The target is a ricin B lectin domain-containing protein from Streptomycetaceae: MIIKDGLYRVRNVAGGLLLEIAGGSNRSGAKAQLGQDDGTPAQLWKLTAVHPGGALYHFENAASGKRLDVTGASTENGTLVQQWSANAFGAQEWLLEQHVESPGTFTLTSFVSGKALEAVAPATTPGTPVRQWEDEDSPGQWWRLERQ

The starting design is a 93-residue minibinder: RVKQLIREFKKKYRYLFESETSTAEEVSAALQAFARERLSPAIIERYKKSFDYILGKNEELSAKAKNREEFLKVANLLVKVYMNQLDLALDAQ

Here is the predicted structure of the unmutated complex.
């Protein structure tokens, strides 16, 4: 199933909080976290297929223009996710897999590491860190993509 | 259907994952053959950039693998991503 390119809010299933860049920063290296819905562009993401009809996507933060990025292109569990200027190092491509039993709910897998985008449990507090972690089929690894 | 595609691929090409000497080139060739069995040449050409990107990226990642365990992790990631791309291409066909 193809996700339409466009602007989305990315909501974590575990606690219903949104993927954002801490402090609305425009700097590369600023960390991804969860936040309460505040209507700011730091909580809006432009999703674009890497190639038309493709399974891999870039996530561009609307406040900064920077891409969701695995820090240092690491393959390790627990590596924090950040924003970074567009580059070809490969840490900015995400595979979207929709849950068959819950349309609109996705697992987002980093192509550099094979690990899922995850909010650190219990994922119920604003400021909760977002990292990559081996897919354990848990609610902190499940995201709703809400087209705007 | 993606899980089914992965299961079918791994059953047919299990020897690549049990071998201590199989290469990234052999895995890529197996994936391309698997796709040719299921997609028309026109659909393969239409999505050629996407498929080539996935295979090329895998070659980069495989070259960094320090041991067989890391190689197999990269190979399994390639299969997962490639089958998701194949599934999308099947829907377009």
């Amino acid at each position: 199933m193809i996700i339409k390119d466009g602007l989305y809010r990315v909501r974590n299933v575990a606690g219903g909080l949104l993927l954002e860049i801490a402090g609305g920063s425009n700097r590369s290296g600023a960390k991804a976290q969860l936040g309460q819905d505040d209507g700011t562009p730091a909580q809006l993401w432009k999703l674009t297929a890497v190639h038309p009809g493709g399974a891999l996507y870039h996530f561009e933060n609307a406040a900064s223009g920077k891409r969701l990025d695995v820090t240092g292109a690491s393959t390790e569990n627990g590596t924090l996710v950040q924003q970074w200027s567009a580059n070809a190092f490969g840490a900015q491509e995400w595979l979207l897999e929709q849950h068959v039993e819950s349309p609109g709910t996705f697992t987002l897998t980093s192509f550099v590491s094979g690990k899922a985008l995850e909010a650190v449990a219990p994922a119920t507090t604003p400021g909760t860190p977002v990292r990559q972690w081996e897919d354990e089929d848990s609610p902190g690894q499940w995201w709703r993509l809400e087209r705007q | 259907r993606v899980k089914q595609l992965i299961r079918e691929f791994k059953k047919k090409y299990r020897y690549l994952f049990e071998s201590e000497t199989s290469t990234a080139e052999e895995v890529s060739a197996a994936l391309q053959a698997f796709a040719r069995e299921r997609l028309s040449p026109a659909i393969i050409e239409r999505y050629k950039k996407s498929f080539d990107y996935i295979l090329g990226k895998n070659e980069e990642l495989s070259a960094k693998a320090k041991n067989r365990e890391e190689f197999l992790k990269v190979a399994n990631l390639l299969v997962k991503v490639y089958m998701n791309q194949l599934d999308l291409a099947l829907d377009a066909q």

The site combines a loop from Val50 to Ala55, a hydrophobic patch around Leu56, Leu95 and Phe111, and two acidic residues, Glu93 and Glu97. The binder covers it with helices 3 and 4. Every structure and outcome here is computed, and none rests on a binding measurement. Each mutant is built on, and compared with, the best design so far, called the reference.

The first edit is Lys49His, on helix 3, where the lysine lies against the target's His51. The mutant scores level with the reference. Histidine makes the same contact, so either side chain seems adequate, and Lys49 stays.

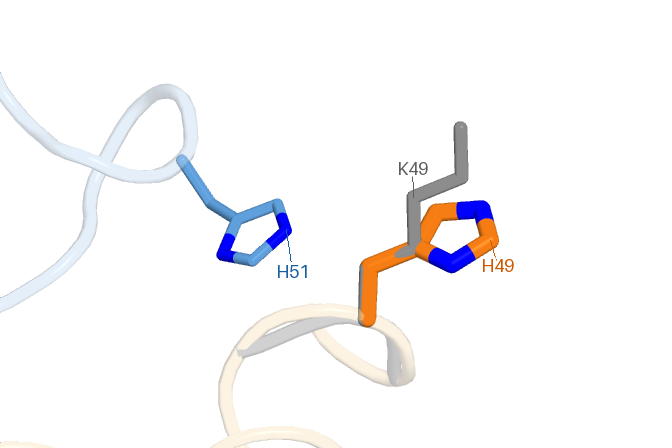
Lys49His beside the target's His51, with the old side chain gray, the new one orange and target residues blue. The close-ups each come from a single predicted structure, whose polar contacts are dashed; the discussion ignores those that don't recur across predictions.

Next come Ser50Met and Lys80Thr together. Ser50 only grazes the target's His51, Pro52 and Gly54, while Lys80, on helix 4, rests on its Leu95 and forms a salt bridge with its Glu97. The pair scores below the reference and is dropped. Methionine reaches the target's His51, Gly54 and Leu56, but the short threonine loses Glu97 and hardly meets Leu95. That loss is a plausible cause, though the edits are not separated.

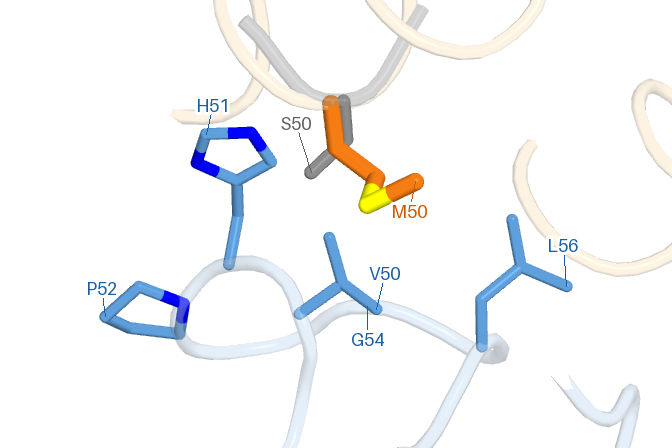
Ser50Met with the target's Val50, His51, Pro52, Gly54 and Leu56.

Ser50Pro replaces the same lightly engaged serine, this time with Lys57Arg. Lys57 touches the target's Phe111 and hydrogen-bonds to the backbone of its Phe89. This mutant scores above the reference, and both edits are carried forward. Proline sits against the target's His51 and Gly54. Arginine bonds to the target backbone at Ala88, lies along Gly90 and Phe111, and forms a salt bridge with Glu93. Either edit could account for the gain.

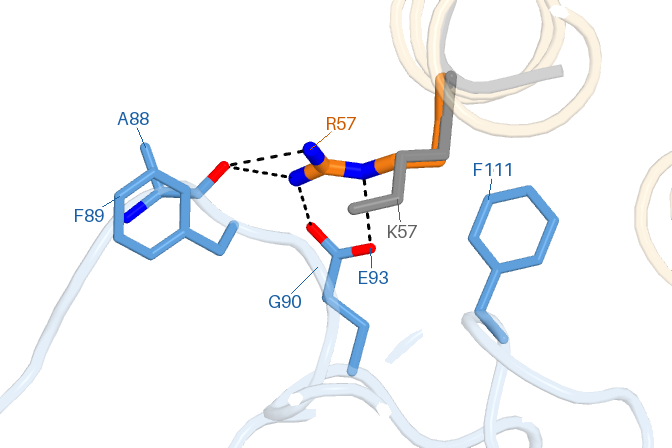
Lys57Arg among the target's Ala88, Phe89, Gly90, Glu93 and Phe111.

Arg57Lys reverts that arginine, with its hydrogen bond and salt bridge, while leaving Pro50 in place. The score is essentially unchanged. Lysine retains only the contact with the target's Phe111, which suggests that the earlier gain comes mostly from proline fitting against the loop. The reference keeps Arg57.

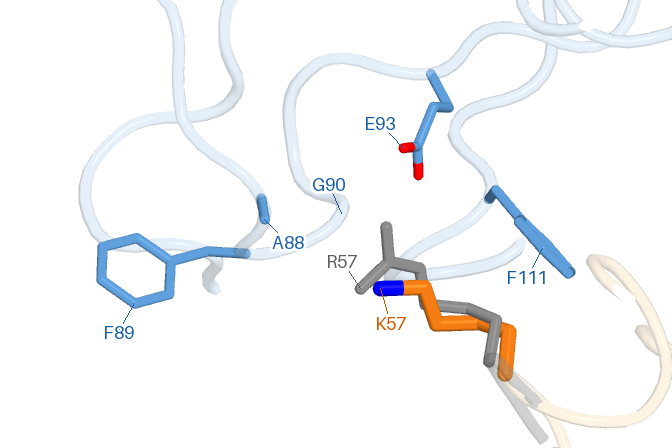
Arg57Lys with the target's Ala88, Phe89, Gly90, Glu93 and Phe111.

Tyr53Asn and Leu77His alter both helices. Tyr53 touches the target's Val50, His51 and Leu56 and hydrogen-bonds to its Glu93; Leu77 covers its Phe111 and Gly114. Together they score on a par with the reference, and neither is kept. Asparagine holds on to His51 and the Glu93 bond, while histidine meets Gly114 and bonds to the Phe111 backbone. These polar contacts may make up for the reduced packing.

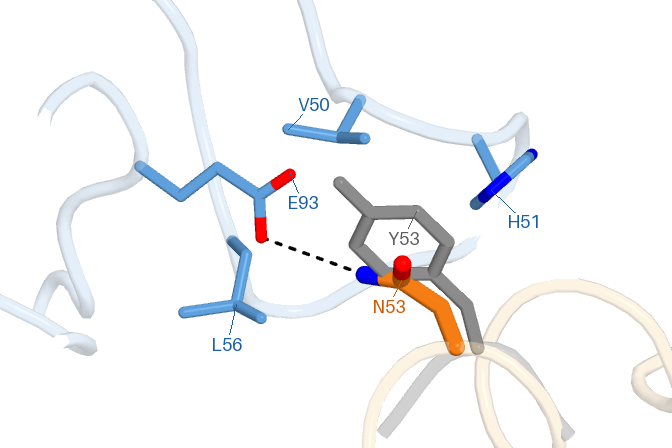
Tyr53Asn facing the target's Val50, His51, Leu56 and Glu93.

Val81Trp and Asn84Phe lie a turn apart on helix 4. Val81 contacts the target's Leu56 and Phe111, and Asn84 touches its Leu95 and hydrogen-bonds to its Glu97. The mutant scores far below the reference. Tryptophan reaches the target's Leu95, Thr109, Phe111 and Gly114 but leaves Leu56, and phenylalanine cannot supply the hydrogen bond to Glu97. The binder's Arg57 loses its salt bridge, and its Leu77 and Lys80 lose packing. One or both rings are probably too bulky for the helix to seat as before.

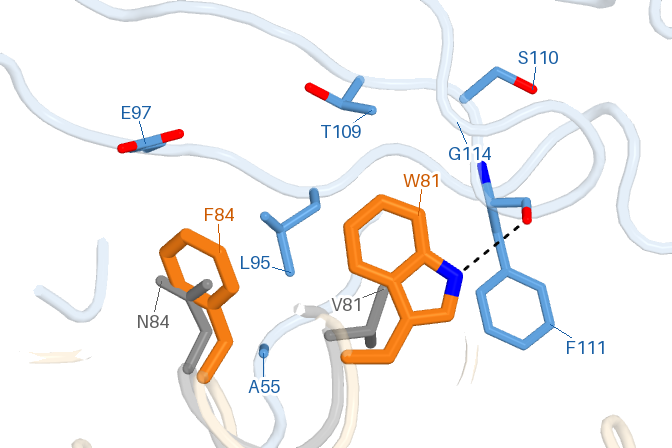
Val81Trp and Asn84Phe with target residues including Leu95, Glu97, Thr109, Phe111 and Gly114.

Leu77Ser is combined with Gln85Arg. The leucine lies on the target's Phe111 and Gly114; the glutamine nestles against its loop, hydrogen-bonding to the backbone of Gly53 and Ala55. The score falls far below that of the reference. The binder cannot be placed reliably on the target, so there are no new contacts to interpret. Removing a hydrophobic contact, pushing a long charged side chain into the loop, or both could be responsible.

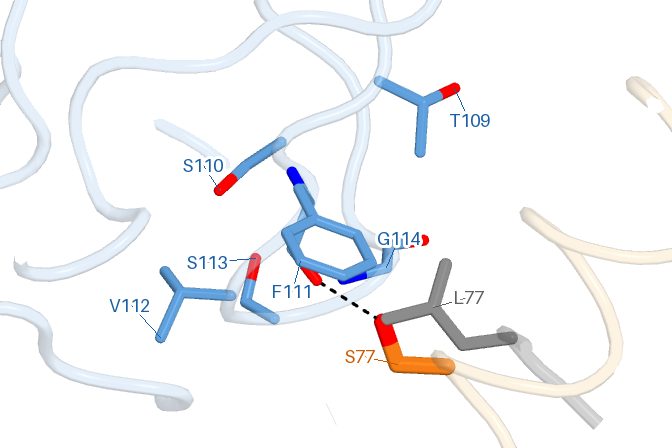
Leu77Ser with the target's segment from Thr109 to Gly114.

Gln85Val changes only that glutamine, the partner of the target's Gly53 and Ala55 backbone. It scores below the reference. Valine just brushes the target's Gly54 and Ala55, and the binder's Leu88 loses touch with the target's Met1. A short nonpolar side chain cannot make glutamine's hydrogen bonds, so reach and polarity probably both matter here.

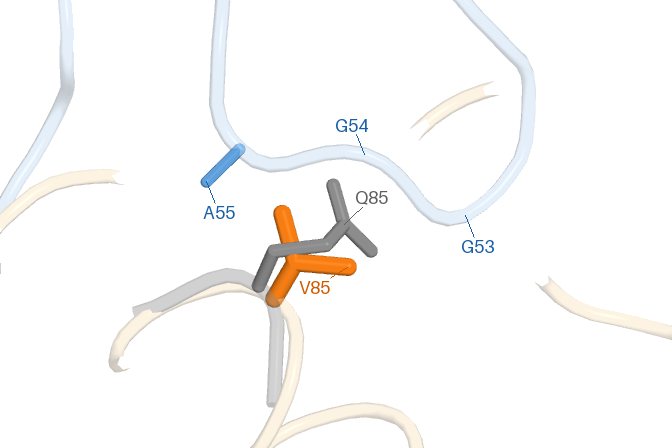
Gln85Val beside the target's Gly53, Gly54 and Ala55.

Lys80His returns to the lysine that spans the target's Leu95 and Glu97. This one scores about even with the reference, which keeps Lys80. Histidine touches both residues and trades the salt bridge for a hydrogen bond. Read alongside the threonine mutant, this suggests that reaching these partners matters more than carrying a full charge.

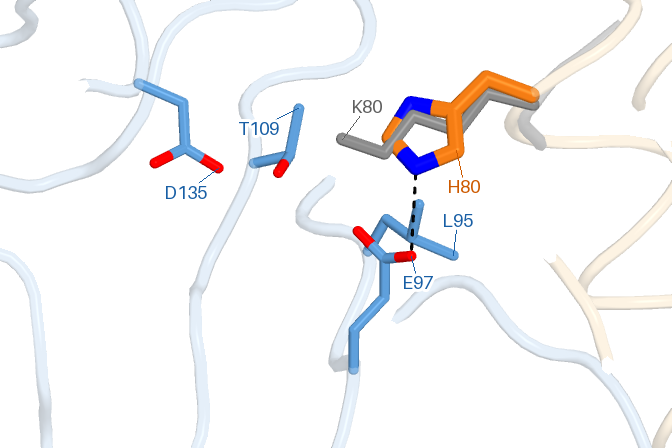
Lys80His with the target's Leu95, Glu97, Thr109 and Asp135.

Leu61Met and Leu77Val replace two leucines, the first touching the target's Val112 and the second its Phe111 and Gly114. The score hardly moves, and both leucines stay. Methionine adds Phe111 to the Val112 contact, and valine keeps both of its predecessor's partners. This edge of the patch appears to tolerate different hydrophobic shapes.

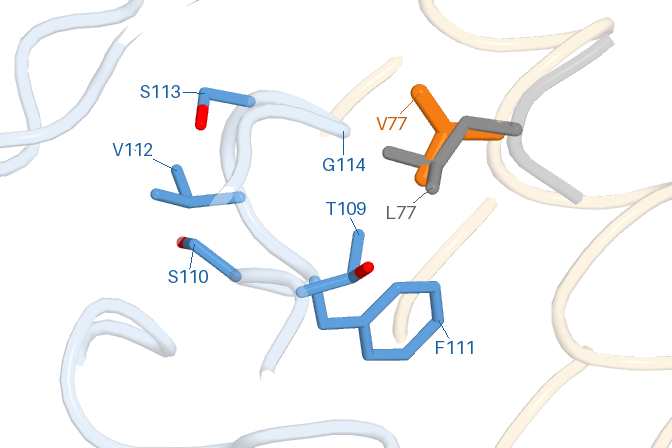
Leu77Val near the target's Phe111, Gly114 and neighboring residues.

Leu78Val edits a helix 4 residue that has no consistent contact with the target. The mutant scores above the reference and takes its place. Valine makes only glancing contact with the target's Phe111, too little to explain the gain. An effect on the binder's own packing is possible.

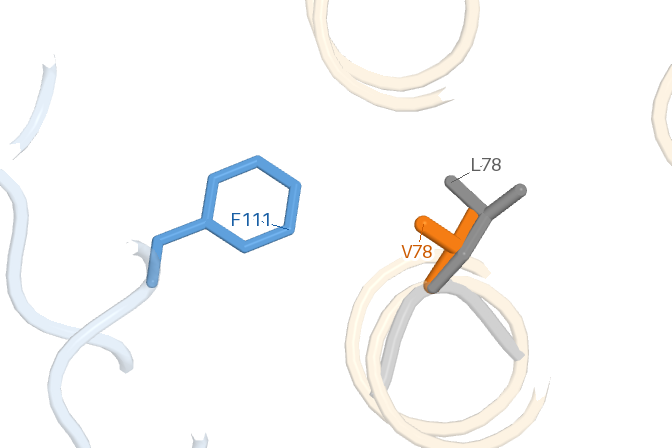
Leu78Val and the target's Phe111.

Tyr53Thr exchanges the ring that touches the target's Val50, His51, Leu56 and Glu93 for a small hydroxyl side chain. It scores much like the reference and is not retained. Threonine contacts only His51, to which it hydrogen-bonds. Meanwhile the binder's Ile54 gains the target's Phe111, and Arg57 of the binder gains the target's Phe89 and Gly90, which may offset the losses.

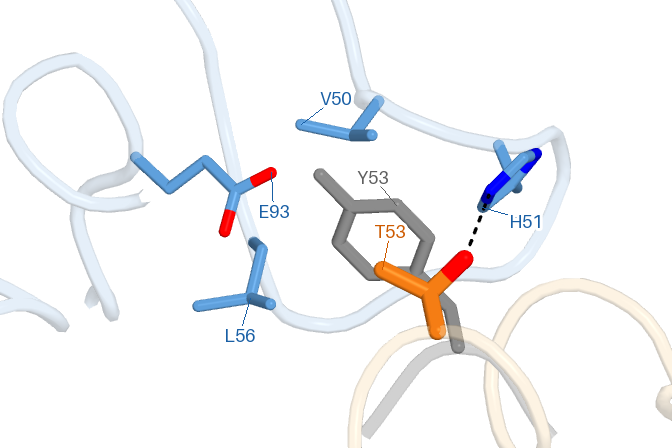
Tyr53Thr with the target's Val50, His51, Leu56 and Glu93.

Val78Tyr replaces the valine that skims the target's Phe111. The result scores below the reference. Tyrosine now lies against Phe111, but the binder's Leu77 no longer does, so the larger side chain may be displacing its neighbor.

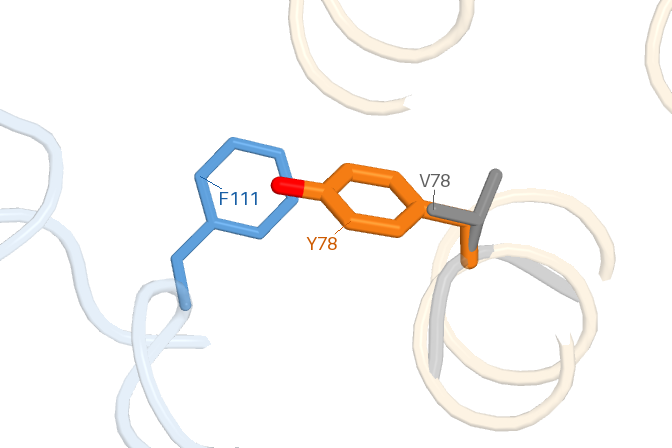
Val78Tyr and the target's Phe111.

Tyr47Glu changes a helix 3 residue that rests on the target's Gly53. There is no real change in score, and Tyr47 remains. Glutamate finds no lasting partner, and the binder's Lys49, Pro50 and Gln85 each lose a contact with the loop. New contacts from the binder's Arg57 and Leu88 perhaps compensate.

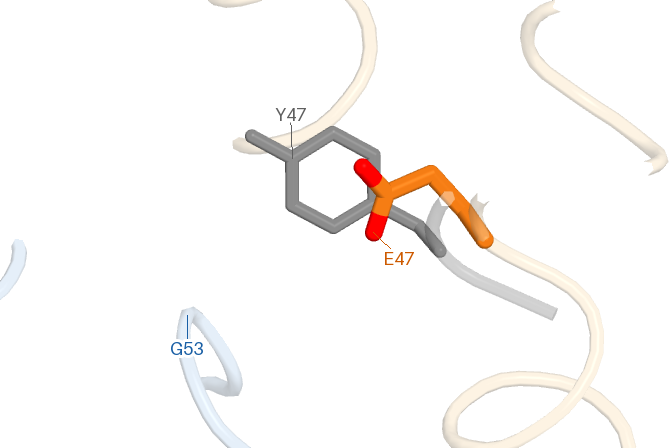
Tyr47Glu and the target's Gly53.

Tyr53His puts a smaller ring where tyrosine meets the target's Val50, His51, Leu56 and Glu93. It scores above the reference and is kept. Histidine gives up Leu56 but preserves the rest, including the Glu93 hydrogen bond, while the binder's Ile54 and Arg57 gain the same contacts as with threonine. Histidine may be small enough to let those neighbors settle, yet large enough to reach Val50, which asparagine and threonine both miss.

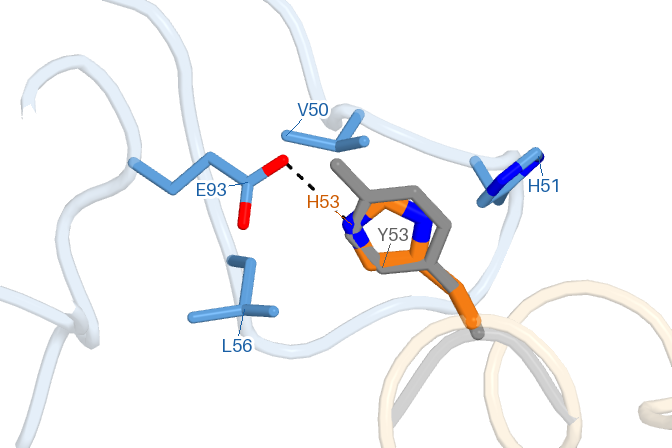
Tyr53His with the target's Val50, His51, Leu56 and Glu93.

The best design of the series carries Ser50Pro, Tyr53His, Lys57Arg and Leu78Val. It scores far above the start, and its interface is predicted with confidence. Its sequence is: RVKQLIREFKKKYRYLFESETSTAEEVSAALQAFARERLSPAIIERYKKPFDHILGRNEELSAKAKNREEFLKVANLVVKVYMNQLDLALDAQ

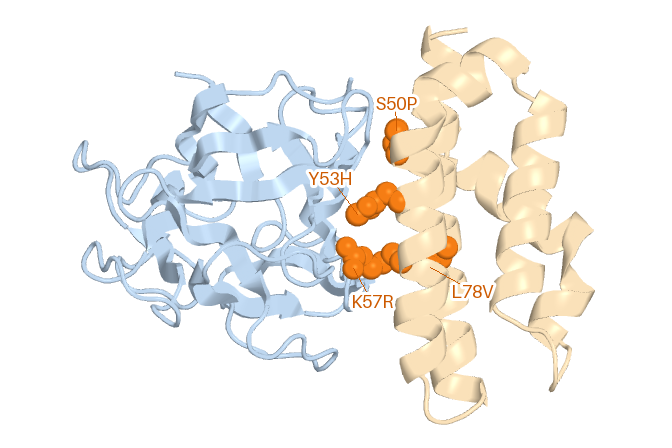
The final complex, with the target pale blue, the binder pale orange and side chains that differ from the start as orange spheres.

On binder helix 3, the predictions favor proline at 50 against the target's His51 and Gly54, and histidine at 53 reaching its Val50 and Glu93. Position 57 accepts arginine or lysine beside the target's Phe111, and positions 47 and 49 tolerate the substitutions tried.

On helix 4, they favor a residue at 77 that still engages the target's Phe111 and Gly114, whether leucine, valine or histidine, and compact valines at 78 and 81. Position 80 suits a polar side chain long enough to reach the target's Leu95 and Glu97, and 85 suits glutamine bonded to the loop backbone. They disfavor tyrosine at 78 and valine at 85, along with three pairs whose members are not tested alone: Met50 with Thr80, Trp81 with Phe84, and Ser77 with Arg85. Extra bulk is not expected to strengthen binding when it costs neighboring residues their contacts.